Two tryptophans sit side by side in a loop of a bacterial flavodoxin, a small electron-carrying protein that holds a flavin cofactor. The binder studied here is a 66-residue helical minibinder whose last helix and tail reach that loop. The structures, like every effect on binding reported below, come from a prediction model; none has been measured in a laboratory.

Target, flavodoxin: MQGKRILVAYFSRADENTGGVGYIEKGNTRILAEMAADITKGDLFEIKTVKSYPKEYRPATEVAKQEKENNERPEINGPLPDMSQYDVIFLGYPIWWSDLPMGVYTFLEKENFAGKTIIPFCTHEGSGIGNTERFIAETTKAKVLSGLEMRGKKAQTQQAEARKDMEKWVNESLGN
Binder, starting design: MLYEELEEIMKKKSPSMYEDFAKVINKYRKKLGLDKPVSVKDVKYYFENNLFEEAAEFLVFGMGMS

Structure prediction before any mutation:
């Protein structure tokens, strides 16, 4: 998709994690999102909830679980990007309880994706991407391409190999 | 129940333990609509890295945070 205007929008959480990485200063999804923005020369936007999640792993998973079970839409920080400036959105997120984080739904429901293409990428600890491509398509009515899934430990600790995978996948997704 | 079935496999310690574990994991993944199966290699990874207690949460319930 040469000449397409690209946004890389992502949600990520740092702090205490598991899956072999422990405490991290930069979340696994953010690492991939920065790679995607560098590869595509697209704009970068962090989907960030107004209320921070607990720094401790288990309390954070329980807040995330409550948000999903209650179908919450946590408020996110603005200003949101002007979607009229973009044709393609790379959307990055960790898999939370086999779903998108609820704050990503806040973003997807507040913006207009008509006529746009969404290209998902996710980090996970073993679940794979799940059904999240379909969830995005149902929420946005956009064209959703096949996403990339990557274990968080690879994104965190094998960044040269992660970058090679990201480059291949980005180029394939854009038809380059 | 998922944890009870996994515990029974652990107690037996048969030569097929990892295959049996993967079968149980994939049974519950399918119930949750996760159609792509995990491999025996994925299961072995969690045992070898002392992440067994978390394996069901990661592989079945899709818990992750970053």
């Amino acid at each position: 998709m040469q000449g397409k205007r690209i946004l890389v929008a992502y949600f990520s959480r740092a702090d205490e994690n598991t899956g072999g990485v422990g405490y991290i200063e930069k979340g696994n999804t953010r690492i991939l999102a920065e790679m995607a923005a560098d590869i595509t020369k697209g704009d970068l936007f962090e989907i960030k909830t107004v209320k921070s999640y607990p720094k401790e792993y288990r309390p954070a998973t329980e807040v995330a679980k409550q948000e999903k079970e209650n179908n919450e839409r946590p408020e996110i920080n603005g200003p949101l990007p002007d979607m009229s400036q973009y044709d393609v959105i790379f959307l990055g997120y960790p898999i939370w309880w086999s779903d998108l984080p609820m704050g990503v739904y806040t973003f997807l429901e507040k913006e207009n994706f008509a006529g746009k293409t969404i290209i998902p990428f996710c980090t996970h600890e073993g679940s794979g991407i799940g059904n999240t491509e379909r969830f995005i398509a149902e929420t946005t009515k956009a064209k959703v391409l096949s996403g990339l899934e990557m274990r968080g430990k690879k994104a965190q600790t094998q960044q040269a190999e992660a970058r090679k995978d990201m480059e291949k996948w980005v180029n394939e997704s854009l038809g380059n | 129940m998922l944890y009870e079935e996994l515990e029974e496999i652990m107690k037996k310690k048969s030569p097929s333990m990892y295959e049996d574990f993967a079968k149980v994991i994939n049974k519950y993944r399918k119930k949750l609509g996760l159609d792509k199966p995990v491999s025996v290699k994925d299961v072995k990874y969690y045992f070898e890295n002392n992440l067994f207690e978390e394996a069901a949460e990661f592989l079945v319930f899709g818990m992750g945070m970053s």

The tryptophans are the target's Trp96 and Trp97. Near them lie Tyr57, Arg58 and Thr61 on a helix, the loops around Arg13, Asn28 and Glu125, and Arg151 on a strand. Each step below makes one or two substitutions in the best design so far, called the reference. A variant replaces the reference only when it is predicted to bind better.

## Step 1: positions 42 and 66

What happens with aspartate 42 to asparagine, in the binder's third helix, together with serine 66 to glutamine, at the end of its tail?

The pair is predicted to impair binding, so the starting design stays the reference. There, the binder's Asp42 forms a salt bridge with the target's Arg151, while Ser66 hydrogen-bonds Ser12, Asn28 and Thr29. The variant's pose is too uncertain to show what replaces these contacts. Asparagine carries no charge, so losing the salt bridge may contribute, but the two substitutions cannot be separated.

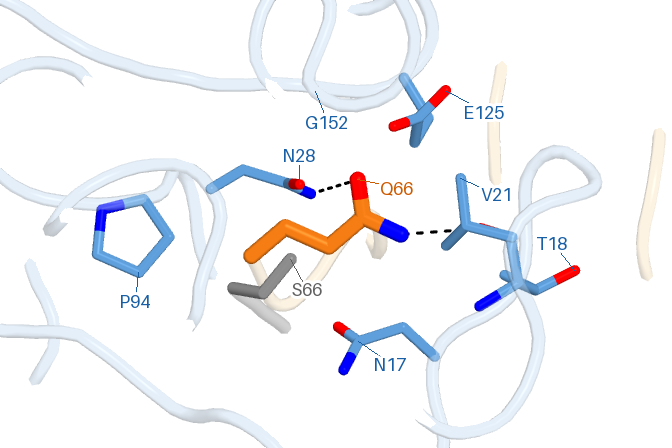
Serine 66 to glutamine, with the old side chain in gray, the new one in orange and target residues including Asn28, Pro94 and Glu125 in blue. These views use one predicted model apiece and draw its polar contacts as dashes; the text follows the consensus of the predictions, so the two can differ.

## Step 2: position 64

What does glycine 64 to proline do, in the tail beside the tryptophan loop?

Predicted binding is about unchanged, and the reference stays. Gly64 makes backbone hydrogen bonds to Ile95 and Trp96. Pro64 gives these up for a backbone hydrogen bond to Tyr57 and packing against Thr61, Trp96 and Trp97. Nearby, Met65 loses its packing on Tyr57 and Ala60 but gains Glu125. A plausible reading is that the proline ring's new nonpolar contact offsets the lost hydrogen bonds.

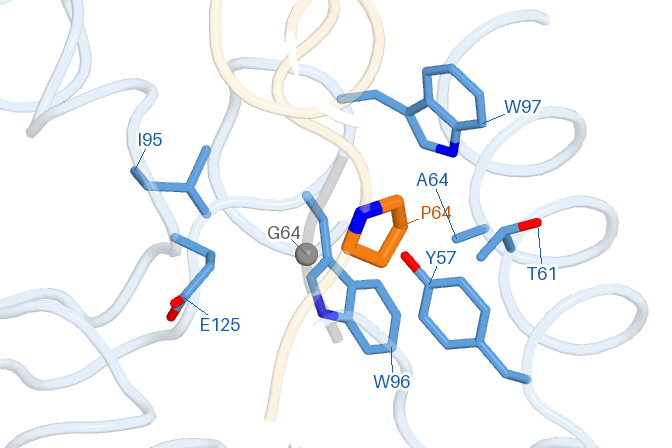
Glycine 64 to proline, drawn with target residues including Tyr57, Thr61, Trp96 and Trp97.

## Step 3: positions 29 and 66

How does the design respond to arginine 29 to lysine, in the second helix, combined with serine 66 to arginine?

This variant scores below the reference and is not carried forward. In the reference, the side chain of Arg29 hydrogen-bonds the backbone of Ser127, and Ser66 holds its network around Asn28. Neither new residue can be placed with confidence. Arginine is much bulkier than serine and may not fit at the end of the tail, though the lysine could equally be responsible.

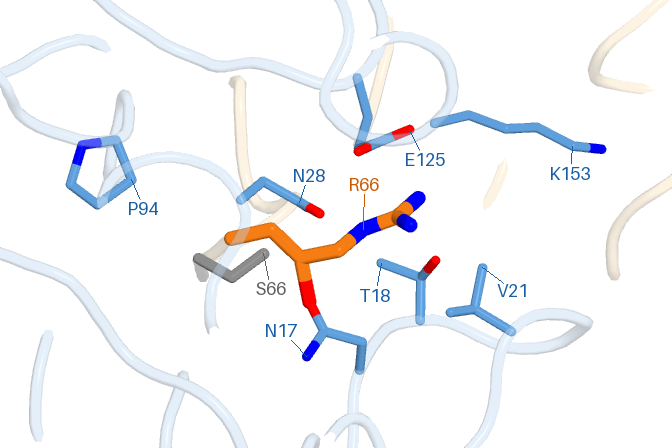
Serine 66 to arginine, drawn with target residues including Asn28, Pro94, Glu125 and Lys153.

## Step 4: position 62

Can the tail carry glycine 62 to asparagine, just after the last helix?

Predicted binding is reduced, and the reference is kept. Gly62 makes backbone-to-backbone hydrogen bonds with Trp97 and Ser98. With asparagine the model finds no clear placement, so the fate of those bonds is unknown. Glycine has no side chain, and the likeliest explanation is that there is little room for one here.

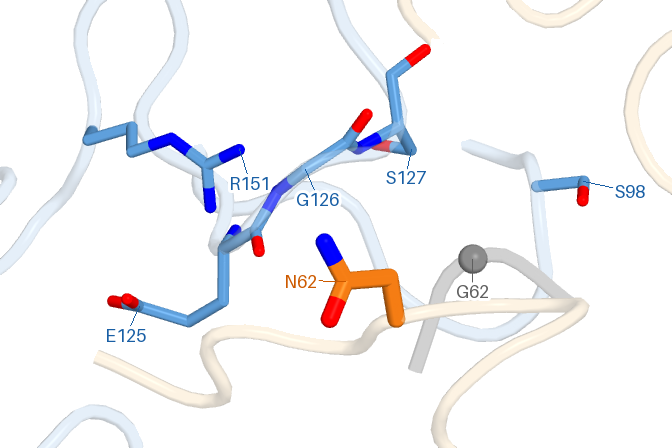
Glycine 62 to asparagine, drawn with target residues including Ser98, Glu125, Ser127 and Arg151.

## Step 5: position 32

What follows from leucine 32 to histidine, near the end of the second helix?

The variant scores about level with the reference, which stays. Leu32 has only a slight contact with Asn131; His32 has slight contacts with Asn131 and Ser98. Elsewhere, Leu34 gains packing on Ser127 and Met63 on Trp96, while Leu51 loses Gly19 and Leu59 loses Gly126. With so little contact at the site itself, the identity of this residue probably matters little.

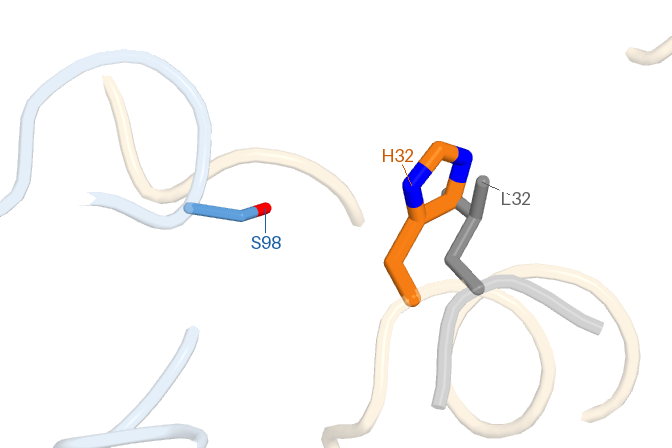
Leucine 32 to histidine, drawn with the target's Ser98.

## Step 6: position 62 again

What if the substitution is glycine 62 to tyrosine, a large aromatic residue?

It is predicted to impair binding, and the glycine remains in the reference. The contacts at stake are the same backbone hydrogen bonds to Trp97 and Ser98, and again the variant's pose is unclear. Tyrosine and asparagine differ in size and character, yet both score below glycine. That fits the idea that any sizeable side chain is unwelcome.

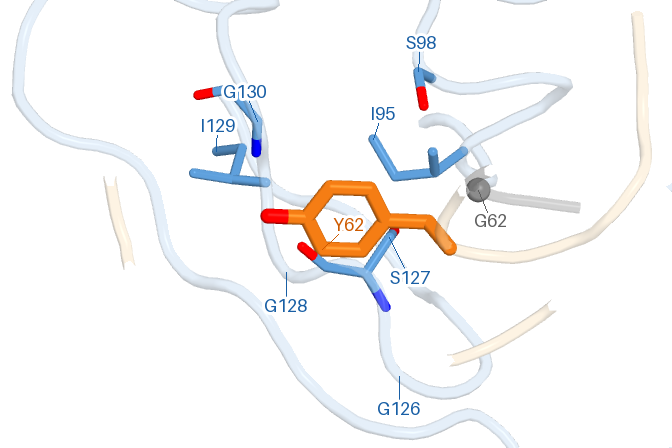
Glycine 62 to tyrosine, with the variant laid onto the earlier design's pose, beside target residues including Ile95, Ser98 and Ser127.

## Step 7: position 29 alone

What does arginine 29 to tyrosine do when nothing else changes?

Predicted binding is reduced, so Arg29 stays. Its side chain reaches the backbone of the target's Ser127 with a hydrogen bond, and no reliable contact can be assigned to Tyr29. Tyrosine offers fewer hydrogen-bonding groups than arginine, as does the lysine of step 3, which may be why it cannot stand in.

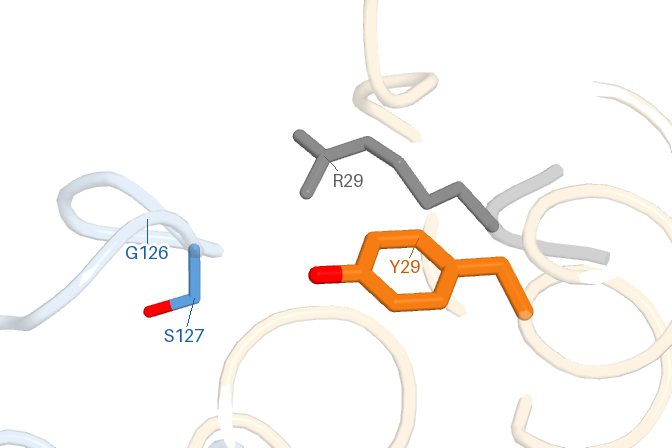
Arginine 29 to tyrosine, drawn with the target's Gly126 and Ser127.

## Step 8: positions 33 and 42

How does the reference compare with a variant carrying glycine 33 to phenylalanine, in the loop after the second helix, and aspartate 42 to alanine?

The variant scores below it and is set aside. Gly33 offers a backbone hydrogen bond to Asn131, and Asp42 pairs with Arg151; the model places neither replacement confidently. Alanine has no charge with which to keep the salt bridge, a likely part of the loss. The share due to the phenylalanine remains unknown.

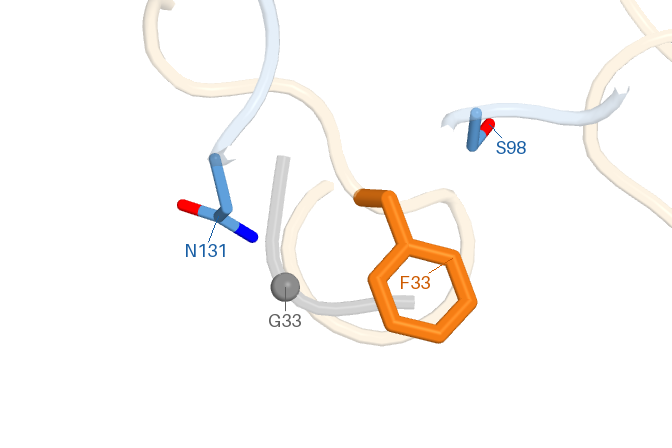
Glycine 33 to phenylalanine, with the variant laid onto the earlier design's pose, beside the target's Ser98 and Asn131.

## Step 9: positions 61 and 63

What is the effect of phenylalanine 61 to glycine, at the end of the last helix, with methionine 63 to tyrosine, two residues on?

The pair is predicted to impair binding, and the reference does not change. Phe61 packs against Trp97 and hydrogen-bonds Ser98 through its backbone, while Met63 packs against Tyr57, Thr61 and Trp97. The variant settles into no dependable pose. Glycine removes the whole aromatic side chain facing Trp97, which probably hurts, but the tyrosine may share the blame.

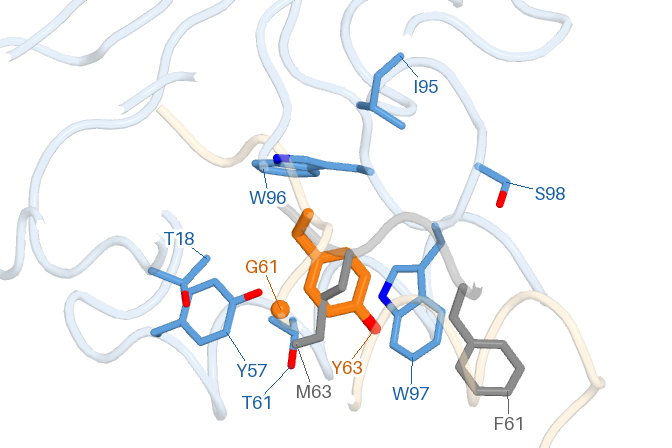
Phenylalanine 61 to glycine and methionine 63 to tyrosine, drawn with target residues including Tyr57, Thr61, Trp96 and Trp97.

## Step 10: position 57

Does it matter if glutamate 57 to glutamine, in the last helix, swaps an acid for its neutral relative?

Yes: predicted binding is reduced, and glutamate is retained. Glu57 forms a salt bridge with the target's Arg58. Glutamine is nearly the same size but uncharged, so the missing charge is the natural suspect. The variant's own contacts are too uncertain to confirm it.

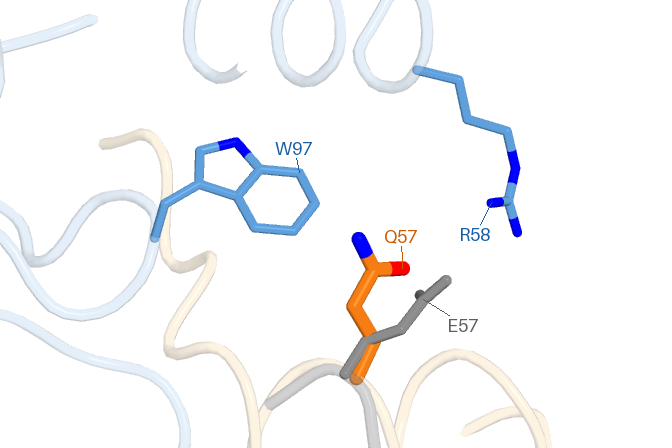
Glutamate 57 to glutamine, drawn with the target's Arg58 and Trp97.

## Step 11: positions 49 and 65

What do asparagine 49 to arginine, in the third helix, and methionine 65 to leucine, in the tail, do together?

Predicted binding is about the same, and the reference stands. Asn49 only grazes Lys153, and Arg49 has no lasting contact with the target. Leu65 keeps Met65's packing on Arg13, Tyr57, Ala60, Thr61 and Trp96, losing only Ala64. Both residues are nonpolar, which may explain why so much of the packing survives.

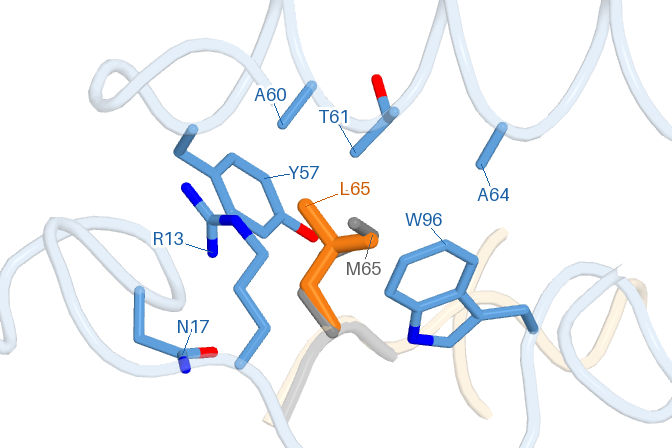
Methionine 65 to leucine, drawn with target residues including Arg13, Tyr57, Thr61 and Trp96.

## Step 12: positions 65 and 66

How does the tail behave with methionine 65 to serine and serine 66 to asparagine?

The variant is predicted to improve binding and becomes the new reference. Met65's packing around Tyr57 and Thr61 gives way to Ser65's hydrogen bonds with Asn28, Thr123 and Glu125, plus backbone bonds to Ile95 and Trp96. Asn66 drops the bond to Thr29, but its side chain hydrogen-bonds the backbone of Arg13, Ala14 and Glu16, and it packs on Arg13, Asn17 and Ile24. Small polar residues seem to suit this polar surface, though the gain belongs to the pair.

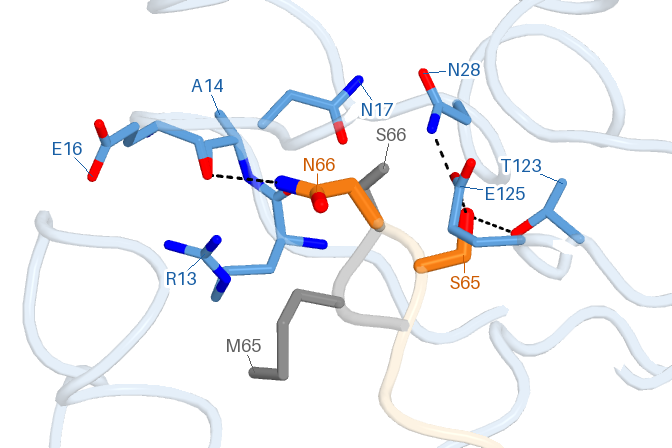
Methionine 65 to serine and serine 66 to asparagine, drawn with target residues including Arg13, Asn28, Thr123 and Glu125.

## Step 13: position 65 alone

What does the new reference lose or gain with serine 65 to glycine?

Predicted binding is reduced, and Ser65 stays. Its side chain hydrogen-bonds Asn28, Thr123 and Glu125 in the reference. Glycine has no hydroxyl to make such bonds, the simplest explanation for the drop, although the variant's pose is too vague to check.

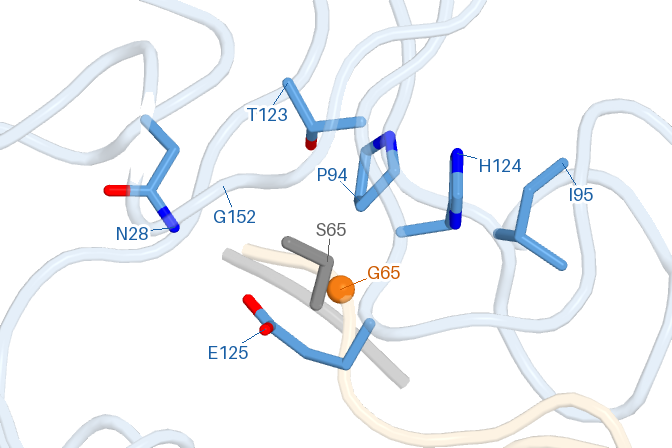
Serine 65 to glycine, drawn with target residues including Asn28, Thr123, His124 and Glu125.

## Step 14: positions 58 and 61

Can phenylalanine 58 to leucine and phenylalanine 61 to methionine, both in the last helix, replace two aromatic residues with flexible nonpolar ones?

The double variant scores below the reference and is dropped. Phe58 packs on Thr18, Tyr57 and Glu125; Phe61 packs on Trp97 and bonds Ser98 through its backbone. No trustworthy contacts emerge for the new pair. Since the replacements are still nonpolar, the loss of aromatic rings is a reasonable suspect, but which position matters more is unresolved.

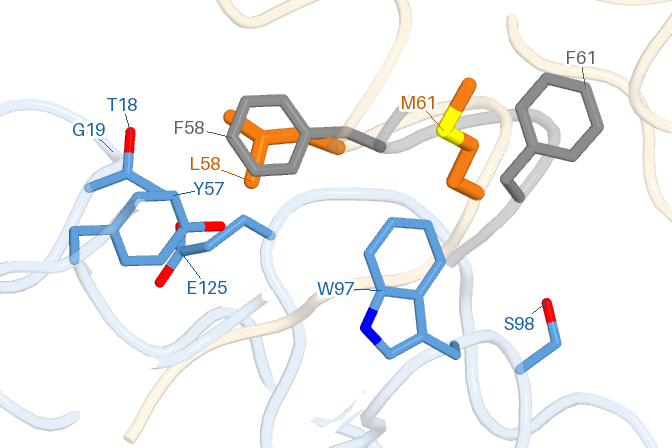
Phenylalanine 58 to leucine and phenylalanine 61 to methionine, drawn with target residues including Thr18, Tyr57, Trp97 and Ser98.

## Step 15: positions 42 and 66

What results from aspartate 42 to glutamate, which keeps the charge, and asparagine 66 to aspartate, which adds one?

Predicted binding falls far below the reference, which is unchanged. Asp42's salt bridge with Arg151 and Asn66's hydrogen bonds around Arg13 can no longer be traced with confidence. The added negative charge at 66 may be repelled by the target's nearby Glu16. Even so, the longer acid at 42 cannot be cleared.

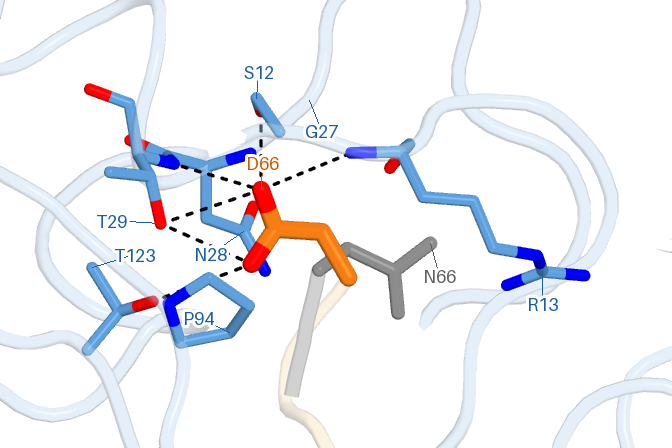
Asparagine 66 to aspartate, drawn with target residues including Ser12, Arg13, Asn28 and Thr123.

## Step 16: position 38

What does valine 38 to phenylalanine do, in the loop before the third helix?

It is predicted to impair binding by a large margin, and valine is kept. Val38 has only a faint contact with Gly126, so lost contact does not explain the result. The much larger phenylalanine may simply not fit, but the unclear pose leaves this open.

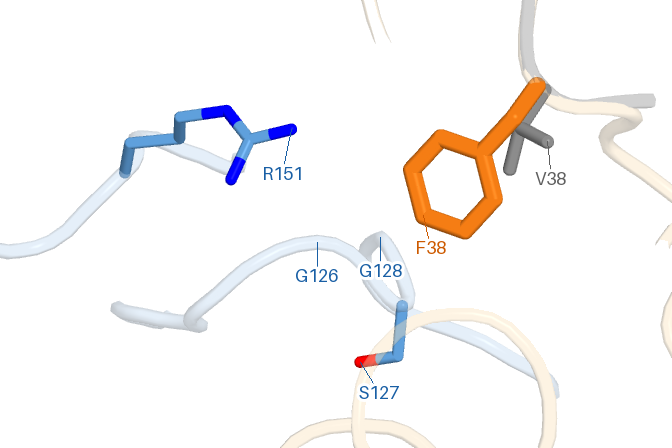
Valine 38 to phenylalanine, with the variant laid onto the earlier design's pose, beside target residues including Gly126, Ser127 and Arg151.

## Step 17: position 64 again

Does glycine 64 to proline, the substitution of step 2, act the same way now that Ser65 and Asn66 follow it?

No: it now scores far above the reference and replaces it. Gly64 has only a backbone hydrogen bond to Tyr57 in this reference. Pro64 keeps that bond and adds packing on Thr61, Trp96 and Trp97. Gly33 also gains a backbone bond to Asn131, while Tyr46 loses hydrogen bonds to Glu125 and Arg151. One plausible reason for the difference is that proline here adds nonpolar contact without giving up a hydrogen bond of its own, though the size of the gain is not explained.

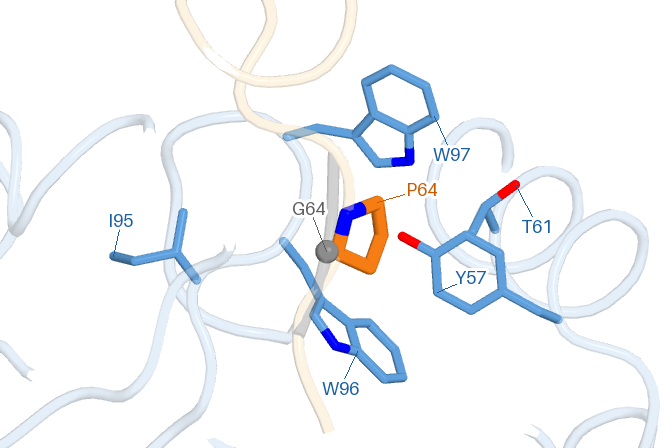
Glycine 64 to proline in the later reference, drawn with target residues including Tyr57, Thr61, Trp96 and Trp97.

## Step 18: position 46

What does tyrosine 46 to threonine do, in the third helix near Arg151?

It is predicted to improve binding and becomes the reference. Tyr46 has just a slight contact with Glu125, whereas Thr46 hydrogen-bonds Arg151. Asp35 gains a salt bridge with Arg134 and contacts with Asn131; in exchange, Lys36 loses its salt bridge with Glu149 and Met63 its packing on Thr61. The smaller polar side chain appears to suit this spot better.

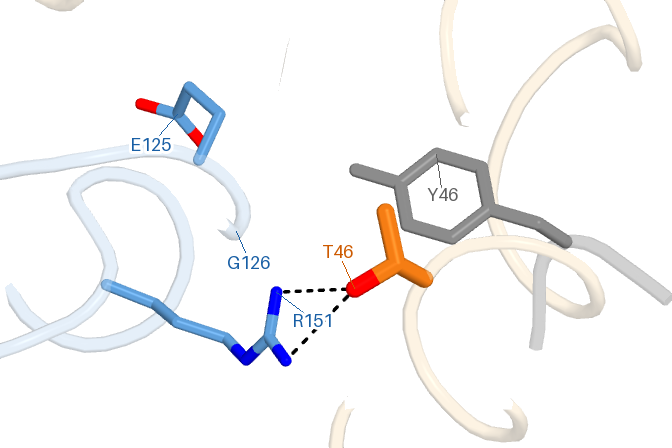
Tyrosine 46 to threonine, with the old binder laid onto the new pose, beside the target's Glu125, Gly126 and Arg151.

## What this site favors

The last reference is the best design overall, predicted to bind far better than the start. It carries threonine 46, proline 64, serine 65 and asparagine 66.

Best design: MLYEELEEIMKKKSPSMYEDFAKVINKYRKKLGLDKPVSVKDVKYTFENNLFEEAAEFLVFGMPSN

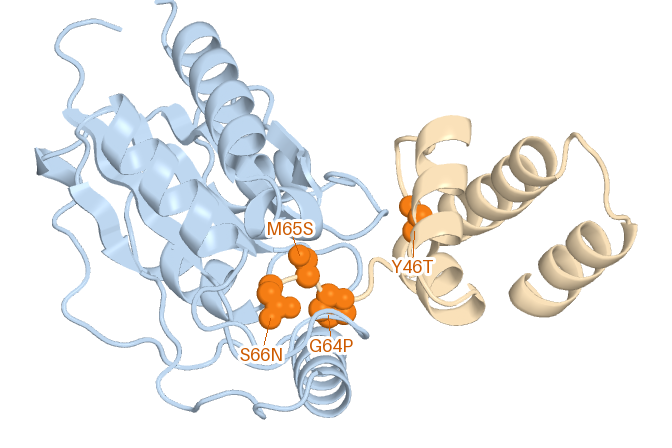
The whole final complex, with the target in pale blue, the binder in pale orange and the side chains that differ from the start as orange spheres.

The predictions favor a tail that fits closely beside the target's tryptophans. Position 62 should stay glycine, since both larger residues tried there score worse. Position 64 favors proline, but only clearly so once serine 65 and asparagine 66 are in place. Position 65 favors serine's hydroxyl over glycine. Asparagine at 66 does well alongside that serine; glutamine, arginine and aspartate all appear in weaker variants, each with a second substitution that may share the blame.

On the helices, the predictions favor acids facing the target's arginines. Glu57, opposite Arg58, should keep its charge. Asp42, opposite Arg151, is best left alone, although each replacement there was tested with a partner. Arg29 is preferred over tyrosine for reaching Ser127, and threonine over tyrosine at 46. Phenylalanines at 58 and 61 look worth keeping near Thr18 and Trp97, with their separate contributions unsettled.

The main things to avoid are bulk at 62 and phenylalanine at 38. Position 32, at the edge, tolerates histidine without visible benefit. Step 17 adds a broader lesson: a substitution that changes little in one design may be worth trying again once its neighbors have changed.